# Side-chain swaps in a minibinder against a Kelch repeat protein

The target is a Kelch repeat protein from Ancylostoma ceylanicum.

Target sequence: MRIVSFCTLFQPSQKKFFNLPFLVIGGSSGSTVYDAMVRYSVEDDTWKDMPCMTEKRCWCAASVLNGKIYVCGGSDTNIYHGKVHTPACFLDSVECFDPKTSAWTLVKPMKMKRFHVALVAGPNTLYAIGGSDVPSMEVYHEATDEWEFLPLPDNFPLRGAGAVALPMPVDELLNRA

Starting binder: MEELSDEETKELAEKVLKRLGENFKVLDYNSVPYGDDLILFVEYENEETGEEYRSIFLFYPPD

Backbone model:
Amino acid sequence: MRIVSFCTLFQPSQKKFFNLPFLVIGGSSGSTVYDAMVRYSVEDDTWKDMPCMTEKRCWCAASVLNGKIYVCGGSDTNIYHGKVHTPACFLDSVECFDPKTSAWTLVKPMKMKRFHVALVAGPNTLYAIGGSDVPSMEVYHEATDEWEFLPLPDNFPLRGAGAVALPMPVDELLNRA
Amino acid sequence: MEELSDEETKELAEKVLKRLGENFKVLDYNSVPYGDDLILFVEYENEETGEEYRSIFLFYPPD
């Protein structure tokens, strides 16, 4: 049995390198879609079951914001077996795992259902990008528990894009004095 | 954050790809500012394999 369409996160540590533990979240195998989160310890070559999400999710996205794990979107059904691939099967729900409580909590859902979405965290925000029927992106503000649409560039196909956060000012990279 | 010019966005895309590797070529780019953040969209190609990629880079000032 092979598990696919899961998302992965390295557990955040400011200075840890080499053999960092990572999380495997959701995914599917055949017609089964998982709500599982599993931690892999590279040092020990061991897997540990973590608390399950509130929803089953394949092709979801995960990111870390302020020490908590956010998971958004995906599908609770496996639609790649030649079945219907429509936005109605996608999830708009978002949930947050707090390591201090070891619990998942649903937060404000996204404005759009998103499948194969990109999720990236700024200092106090999450950006959910693409994966929607109509090209769109939205920003989440943790302090208010609110989502807001942002303008999306035309012509950029957004399903399946990877996203990376870079904590540096643009002016420094552009070498401006 | 102010909107970048087309030339500035291209420059940023090229600099980011240079950090990824030596064989990447920018095919298309765009950026969207939000508060102090910038979201950069890049379509690019690995010149050795011909494979095309699409990536999103979020820039923000560290606190």

Every structure and outcome here is a computed view of the interface, and none is a laboratory measurement.

## Trial 1: D37->E and S55->M

With D37->E and S55->M, predicted affinity is higher than for the starting design. On the binder's second strand, D37 hydrogen-bonds to target Y127, while the longer E37 reaches both T125 and Y127. On the third strand, S55 only grazes the target, whereas M55 lies against its G162 and V164. Binder R54 also gains a hydrogen bond to the backbone of target R159.

Added polar reach and added nonpolar surface could each help. Both swaps carry forward into the reference, the best design so far, against which each new trial is made and judged.

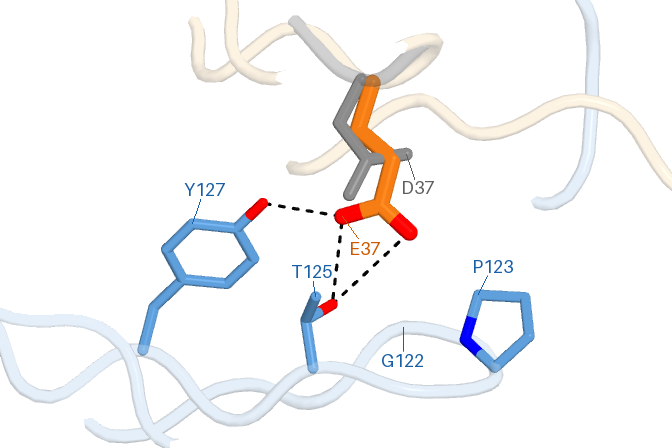
D37->E beside target T125 and Y127, with the old side chain gray, the new one orange and target residues blue. Only one of the repeated predictions is pictured each time, with dashes for its possible hydrogen bonds; the description keeps to bonds found in a majority of the models.

## Trial 2: N30->S

The N30->S variant is predicted to bind about as tightly as the reference. Either side chain, on the first strand, touches target P153, so this contact seems not to need the amide. Binder R54 loses its bond to target R159 without an evident cost. The reference keeps N30.

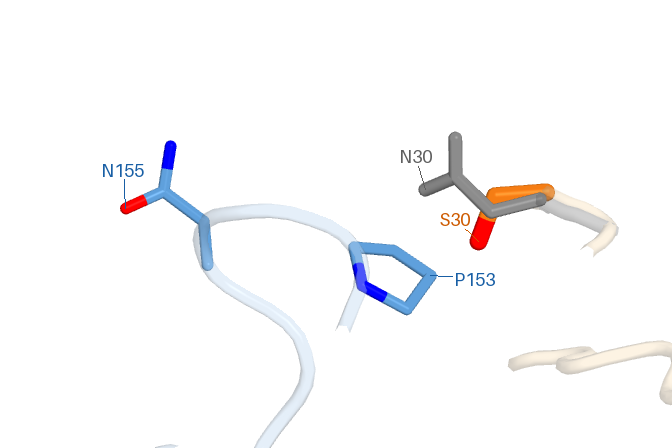
N30->S with target P153 and N155.

## Trial 3: I39->L

After I39->L, computed affinity stands above that of the reference. Both side chains sit on the second strand and meet target Y127 and M137, so the contacts do not explain the gain. Leucine branches farther from the backbone and may fit this hydrophobic patch more comfortably. L39 joins the reference.

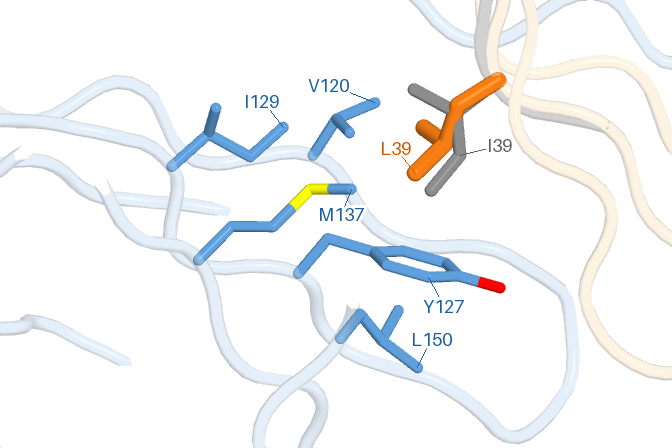
I39->L among target V120, Y127, I129, M137 and L150.

## Trial 4: E11->N, L38->D and M55->F

Together, E11->N, L38->D and M55->F are strongly detrimental to predicted binding. In the binder's helix, N11 keeps only a trace of E11's contact with target L174. F55 covers the same target stretch as M55, G162 to V164. D38, on the second strand, still meets target V170, but puts a carboxylate where leucine offered a hydrocarbon surface.

The cost of stripping water from that charge is a plausible cause, though no swap is isolated. None is kept.

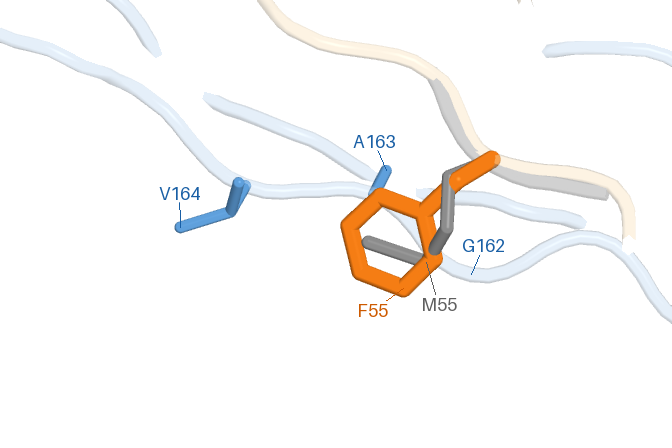
M55->F against target G162, A163 and V164.

## Trial 5: L4->I and Y60->M

In the variant with L4->I and Y60->M, modelled recognition of the target is far poorer. L4, in the binder's opening loop, touches target V170 and L174, while I4 leaves both and only brushes R176. On the third strand, Y60 rests against target G122, P123 and P167, and its backbone pairs with L166 and M168. M60 stays near the prolines but loses the backbone bond to M168.

A flexible chain may brace this end of the strand less well than a ring, though the loss at position 4 could matter too. The reference stands.

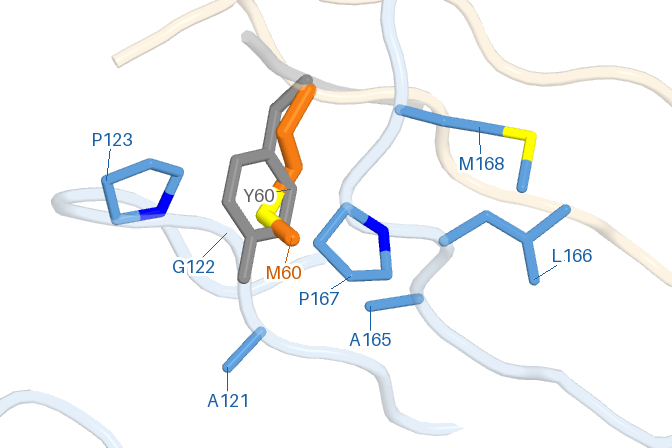
Y60->M near target G122, P123, L166, P167 and M168.

## Trial 6: K15->R

With K15->R, the binder's predicted hold on the target is essentially unchanged. From the helix, both side chains hydrogen-bond to the backbone of target L173, although arginine lacks lysine's additional packing there. Either long, basic donor appears to serve. K15 stays.

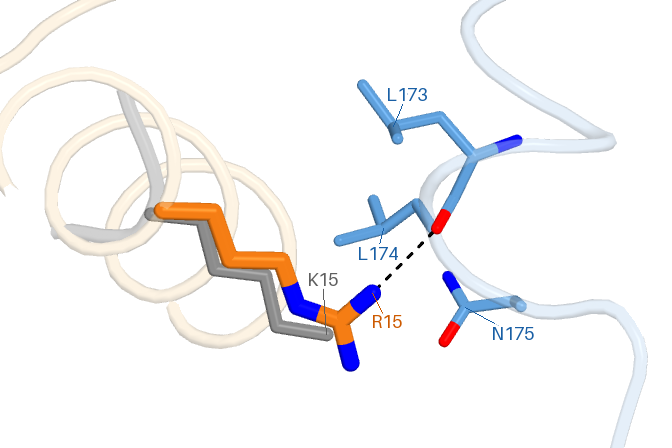
K15->R beside target L173, L174 and N175.

## Trial 7: M55->F, Y60->L and P62->K

For M55->F, Y60->L and P62->K combined, predicted affinity is far lower than the reference's. F55 again preserves methionine's contacts. L60 retains only target P123 and loses the backbone bonds to L166 and M168. In the binder's tail, P62 lies along target P167, M168 and P169, of which K62 reaches only P169.

Removing both an aromatic ring and a rigid proline probably lets the end of the strand peel away, though F55 cannot be cleared. All three swaps are dropped.

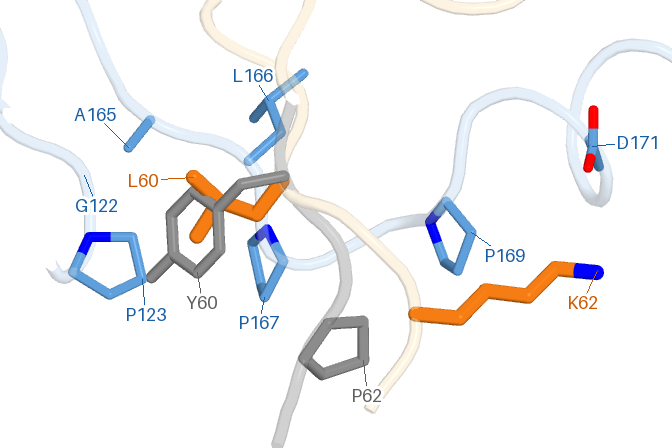
Y60->L and P62->K near target P123, L166, P167 and P169.

## Trial 8: E37->F and F41->M

The variant with E37->F and F41->M is expected to bind much less tightly than the reference. F37 touches target Y127 but cannot make glutamate's hydrogen bonds to it and T125. F41, farther along the second strand, nestles among target M137, L152, P153, F156 and L158. M41 keeps only F156 of these and shifts toward N155.

The pair gives up a polar anchor and a well-filled hydrophobic hollow, and either loss could account for the result. Neither swap is kept.

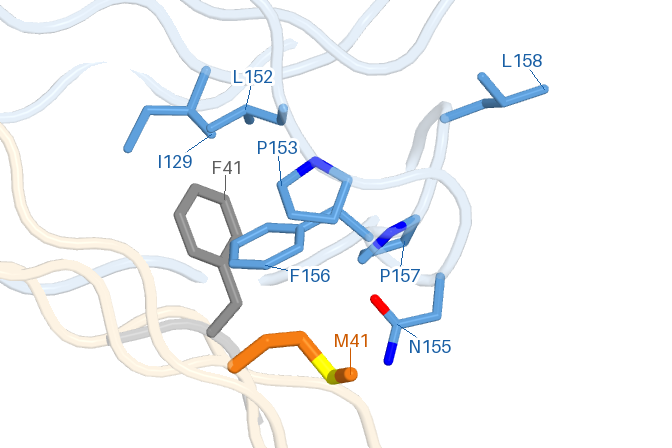
F41->M among target L152, P153, N155, F156 and L158.

## Trial 9: R54->M and F59->E

After R54->M and F59->E, computed affinity stands below that of the reference. Both positions are on the third strand. M54 preserves arginine's packing against target F156, P157 and A161, but not its hydrogen bonds to the backbone of P157 and R159. F59 spans target L166, M168, V170 and L173, whereas E59 reaches only L166.

A carboxylate seems ill suited to that greasy surface, and the missing bonds may add to the cost. The reference is unchanged.

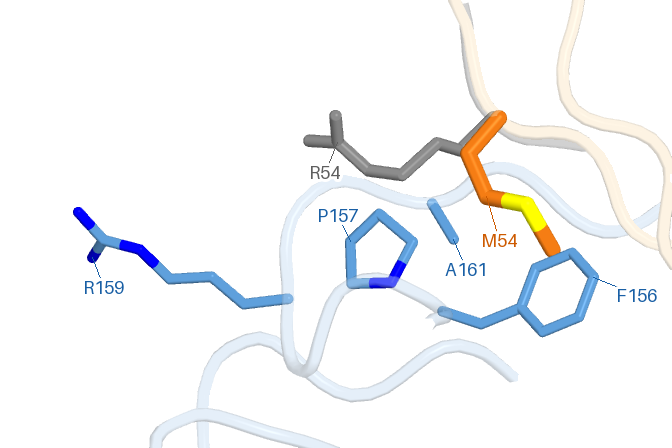
R54->M beside target F156, P157, R159 and A161.

## Trial 10: K15->M, R54->Q and L58->Q

As far as predicted binding goes, the set K15->M, R54->Q and L58->Q is very harmful. M15 touches target L173 without lysine's hydrogen bond. Q54 still bonds to the backbone of target P157, but loses the R159 bond and arginine's packing. L58, on the third strand, sits against target V120, A121, Y127 and A165. Q58 keeps most of this and adds a bond to the backbone of G122.

That bond may not repay placing an amide in a largely nonpolar site, but the other swaps could share the blame. None carries forward.

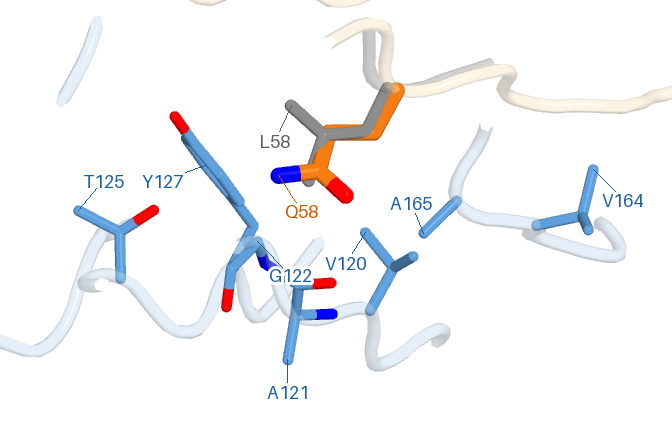
L58->Q among target V120, A121, G122, Y127 and A165.

## Trial 11: L4->A and L58->A

With L4->A and L58->A, predicted recognition is far poorer. The binder cannot be placed reliably, so there are no new contacts to interpret. In the reference, L4 covers target V170 and L174, and L58 fills the site by V120 and Y127. Trimming both to methyl groups presumably removes too much hydrophobic surface. Both leucines stay.

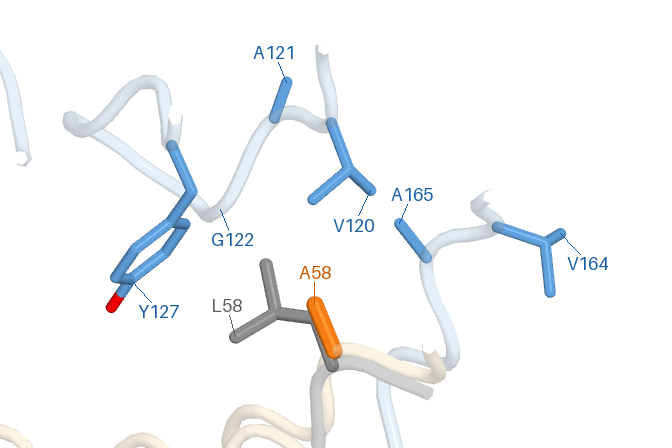
L58->A with target V120, A121, Y127 and A165.

## Trial 12: N30->D

With N30->D, the modelled grip on the target is about the same. D30 touches target P153 as asparagine does, and binder R54 loses contact with target F156. As with serine, the result suggests a tolerant position, here even to a negative charge. N30 remains.

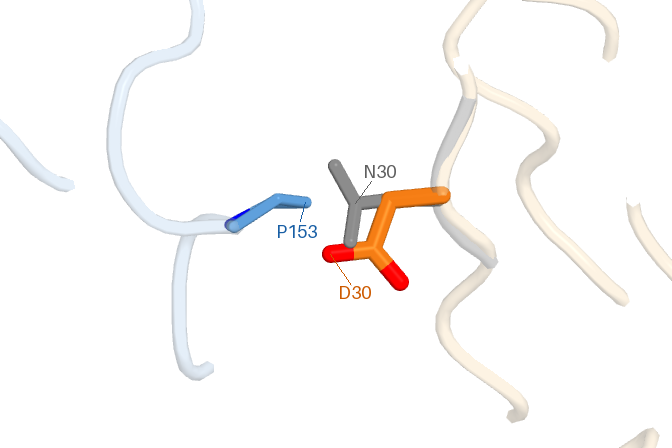
N30->D beside target P153.

## Trial 13: R19->K, Y34->M and F59->Y

For R19->K, Y34->M and F59->Y, predicted affinity is much lower than the reference's. In the helix, K19 gives up R19's contact with target L173. Y34, on the first strand, lies against target Y127, V139, H141 and L150 and hydrogen-bonds to H141 and E148. M34 keeps only Y127 and L150. Y59 retains phenylalanine's contacts.

Losing both ring and hydroxyl at position 34 is the most visible explanation, although the new hydroxyl at 59 could also be unwelcome. The swaps are discarded.

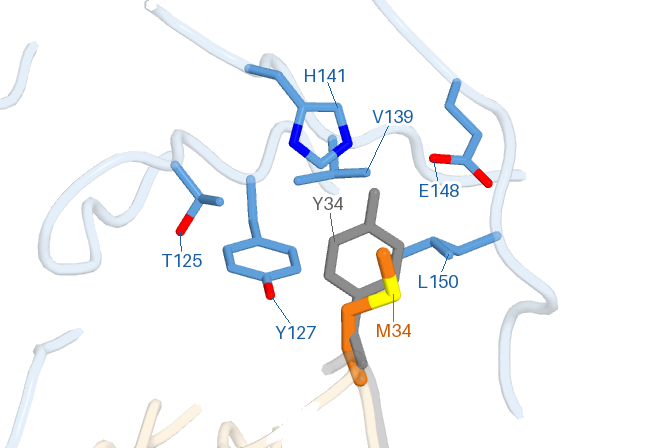
Y34->M among target Y127, V139, H141, E148 and L150.

## Trial 14: L58->P

The L58->P variant is predicted to bind far less tightly than the reference. The backbone of L58 pairs with target V164 and L166. Proline has no amide hydrogen to donate, and the V164 bond disappears, as do side-chain contacts with target V120 and A121. Binder Y34 also loses contact with target Y127 and V139.

This lone swap shows that the position matters, probably for both strand pairing and hydrophobic filling, which would also fit the glutamine and alanine variants. L58 stays.

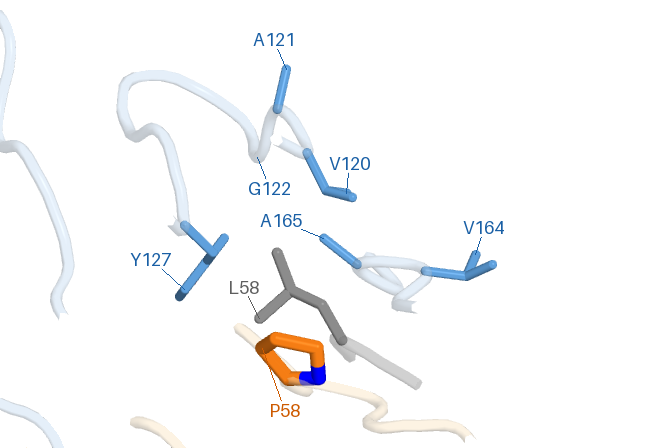
L58->P near target V120, A121, Y127, V164 and A165.

## Trial 15: G35->K, Y60->F and D63->Q

After G35->K, Y60->F and D63->Q, computed affinity stands above that of the reference. Neither G35 nor D63, both in loops, has a lasting target contact. K35 now skims target H141, and Q63 rests against target P123. F60 keeps the contacts with target G122, P123 and P167, trades side-chain contact with L166 for A165, and preserves the backbone bonds to L166 and M168.

Set beside the methionine and leucine variants, this suggests that the ring matters at position 60 and the hydroxyl is dispensable. The gain cannot be assigned to one swap, and all three enter the reference.

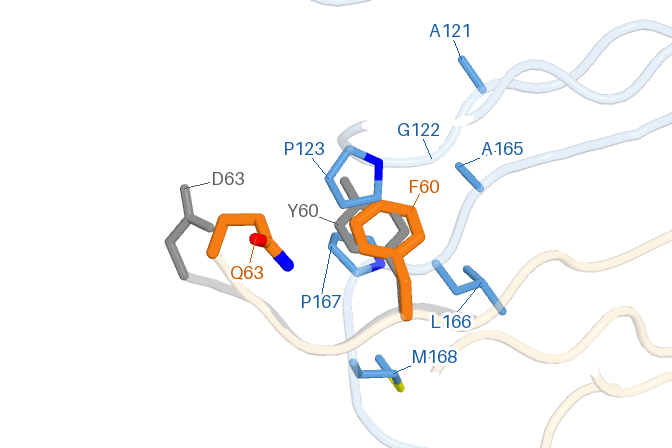
Y60->F and D63->Q near target G122, P123, A165 and P167.

## Trial 16: K15->R

On the updated reference, K15->R is roughly neutral for predicted binding. This time arginine reproduces both the packing against target L173 and the bond to its backbone. The two basic residues again look interchangeable, and K15 is retained.

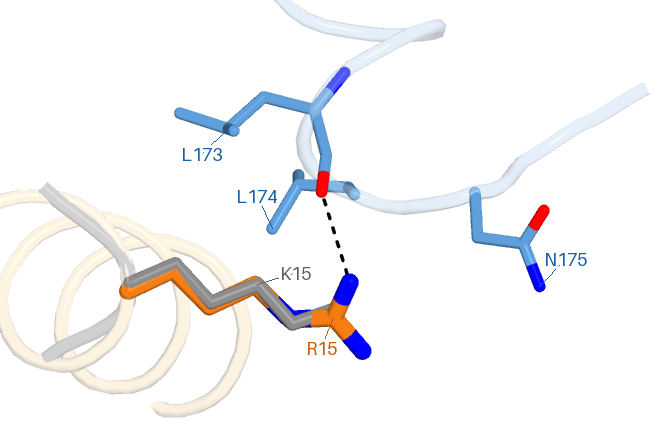
K15->R with target L173, L174 and N175.

## Trial 17: N30->D

In the N30->D variant of the same reference, modelled recognition is intact, with no clear gain. D30 still meets target P153. Binder F41 and E43 pick up contacts with target L158 and F156, respectively, to no evident benefit. The reference keeps N30.

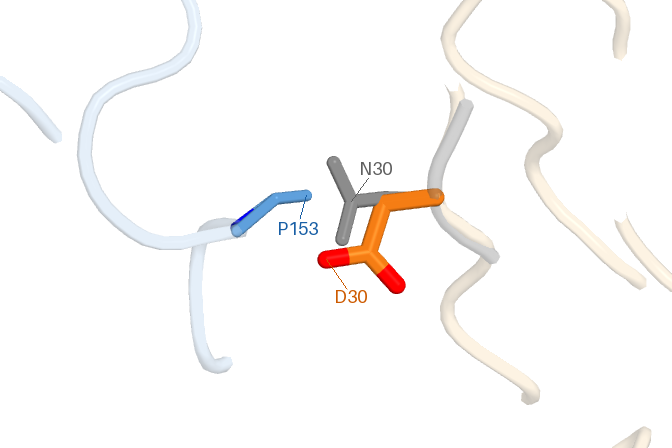
N30->D next to target P153.

## The resulting design and the target's preferences

The best design overall comes from trial 15 and carries G35->K, D37->E, I39->L, S55->M, Y60->F and D63->Q. It is predicted to bind far better than the starting design, with a confidently modelled interface.

Final binder: MEELSDEETKELAEKVLKRLGENFKVLDYNSVPYKDELLLFVEYENEETGEEYRMIFLFFPPQ

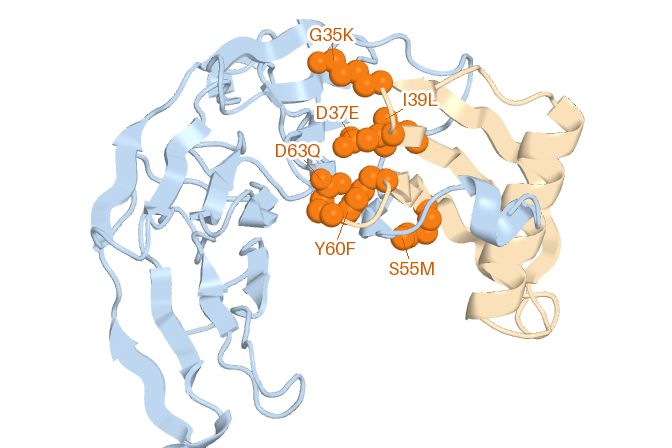
The whole final complex, with the target pale blue, the binder pale orange and side chains that differ from the start as orange spheres.

The predictions favor a binder whose third strand pairs, backbone to backbone, with the target from G162 to M168, using binder positions 54, 56, 58 and 60. Along it, they favor arginine at 54 to reach the target's P157 and R159 backbone, methionine at 55, leucine at 58 beside target V120 and Y127, phenylalanine at 59 against target L166, M168, V170 and L173, and an aromatic ring at 60 between target P123 and P167. Proline at 62 extends the contact.

Around that strand, the favored binder has Y34 bonding to target H141 and E148, E37 bonding to target T125 and Y127, L39 against target Y127 and M137, and F41 in the hollow by target L152 and F156. Leucines at 4 and 38 cover target V170. Position 15 accepts lysine or arginine, and position 30 accepts asparagine, serine or aspartate.

The predictions argue against proline at 58, charged or polar side chains on the hydrophobic contacts at 38, 58 and 59, trimming the leucines at 4 and 58, and removing the rings at 34, 41 and 60. Of these warnings, only the proline rests on a single swap, and the rest are inferred from swaps made in combination.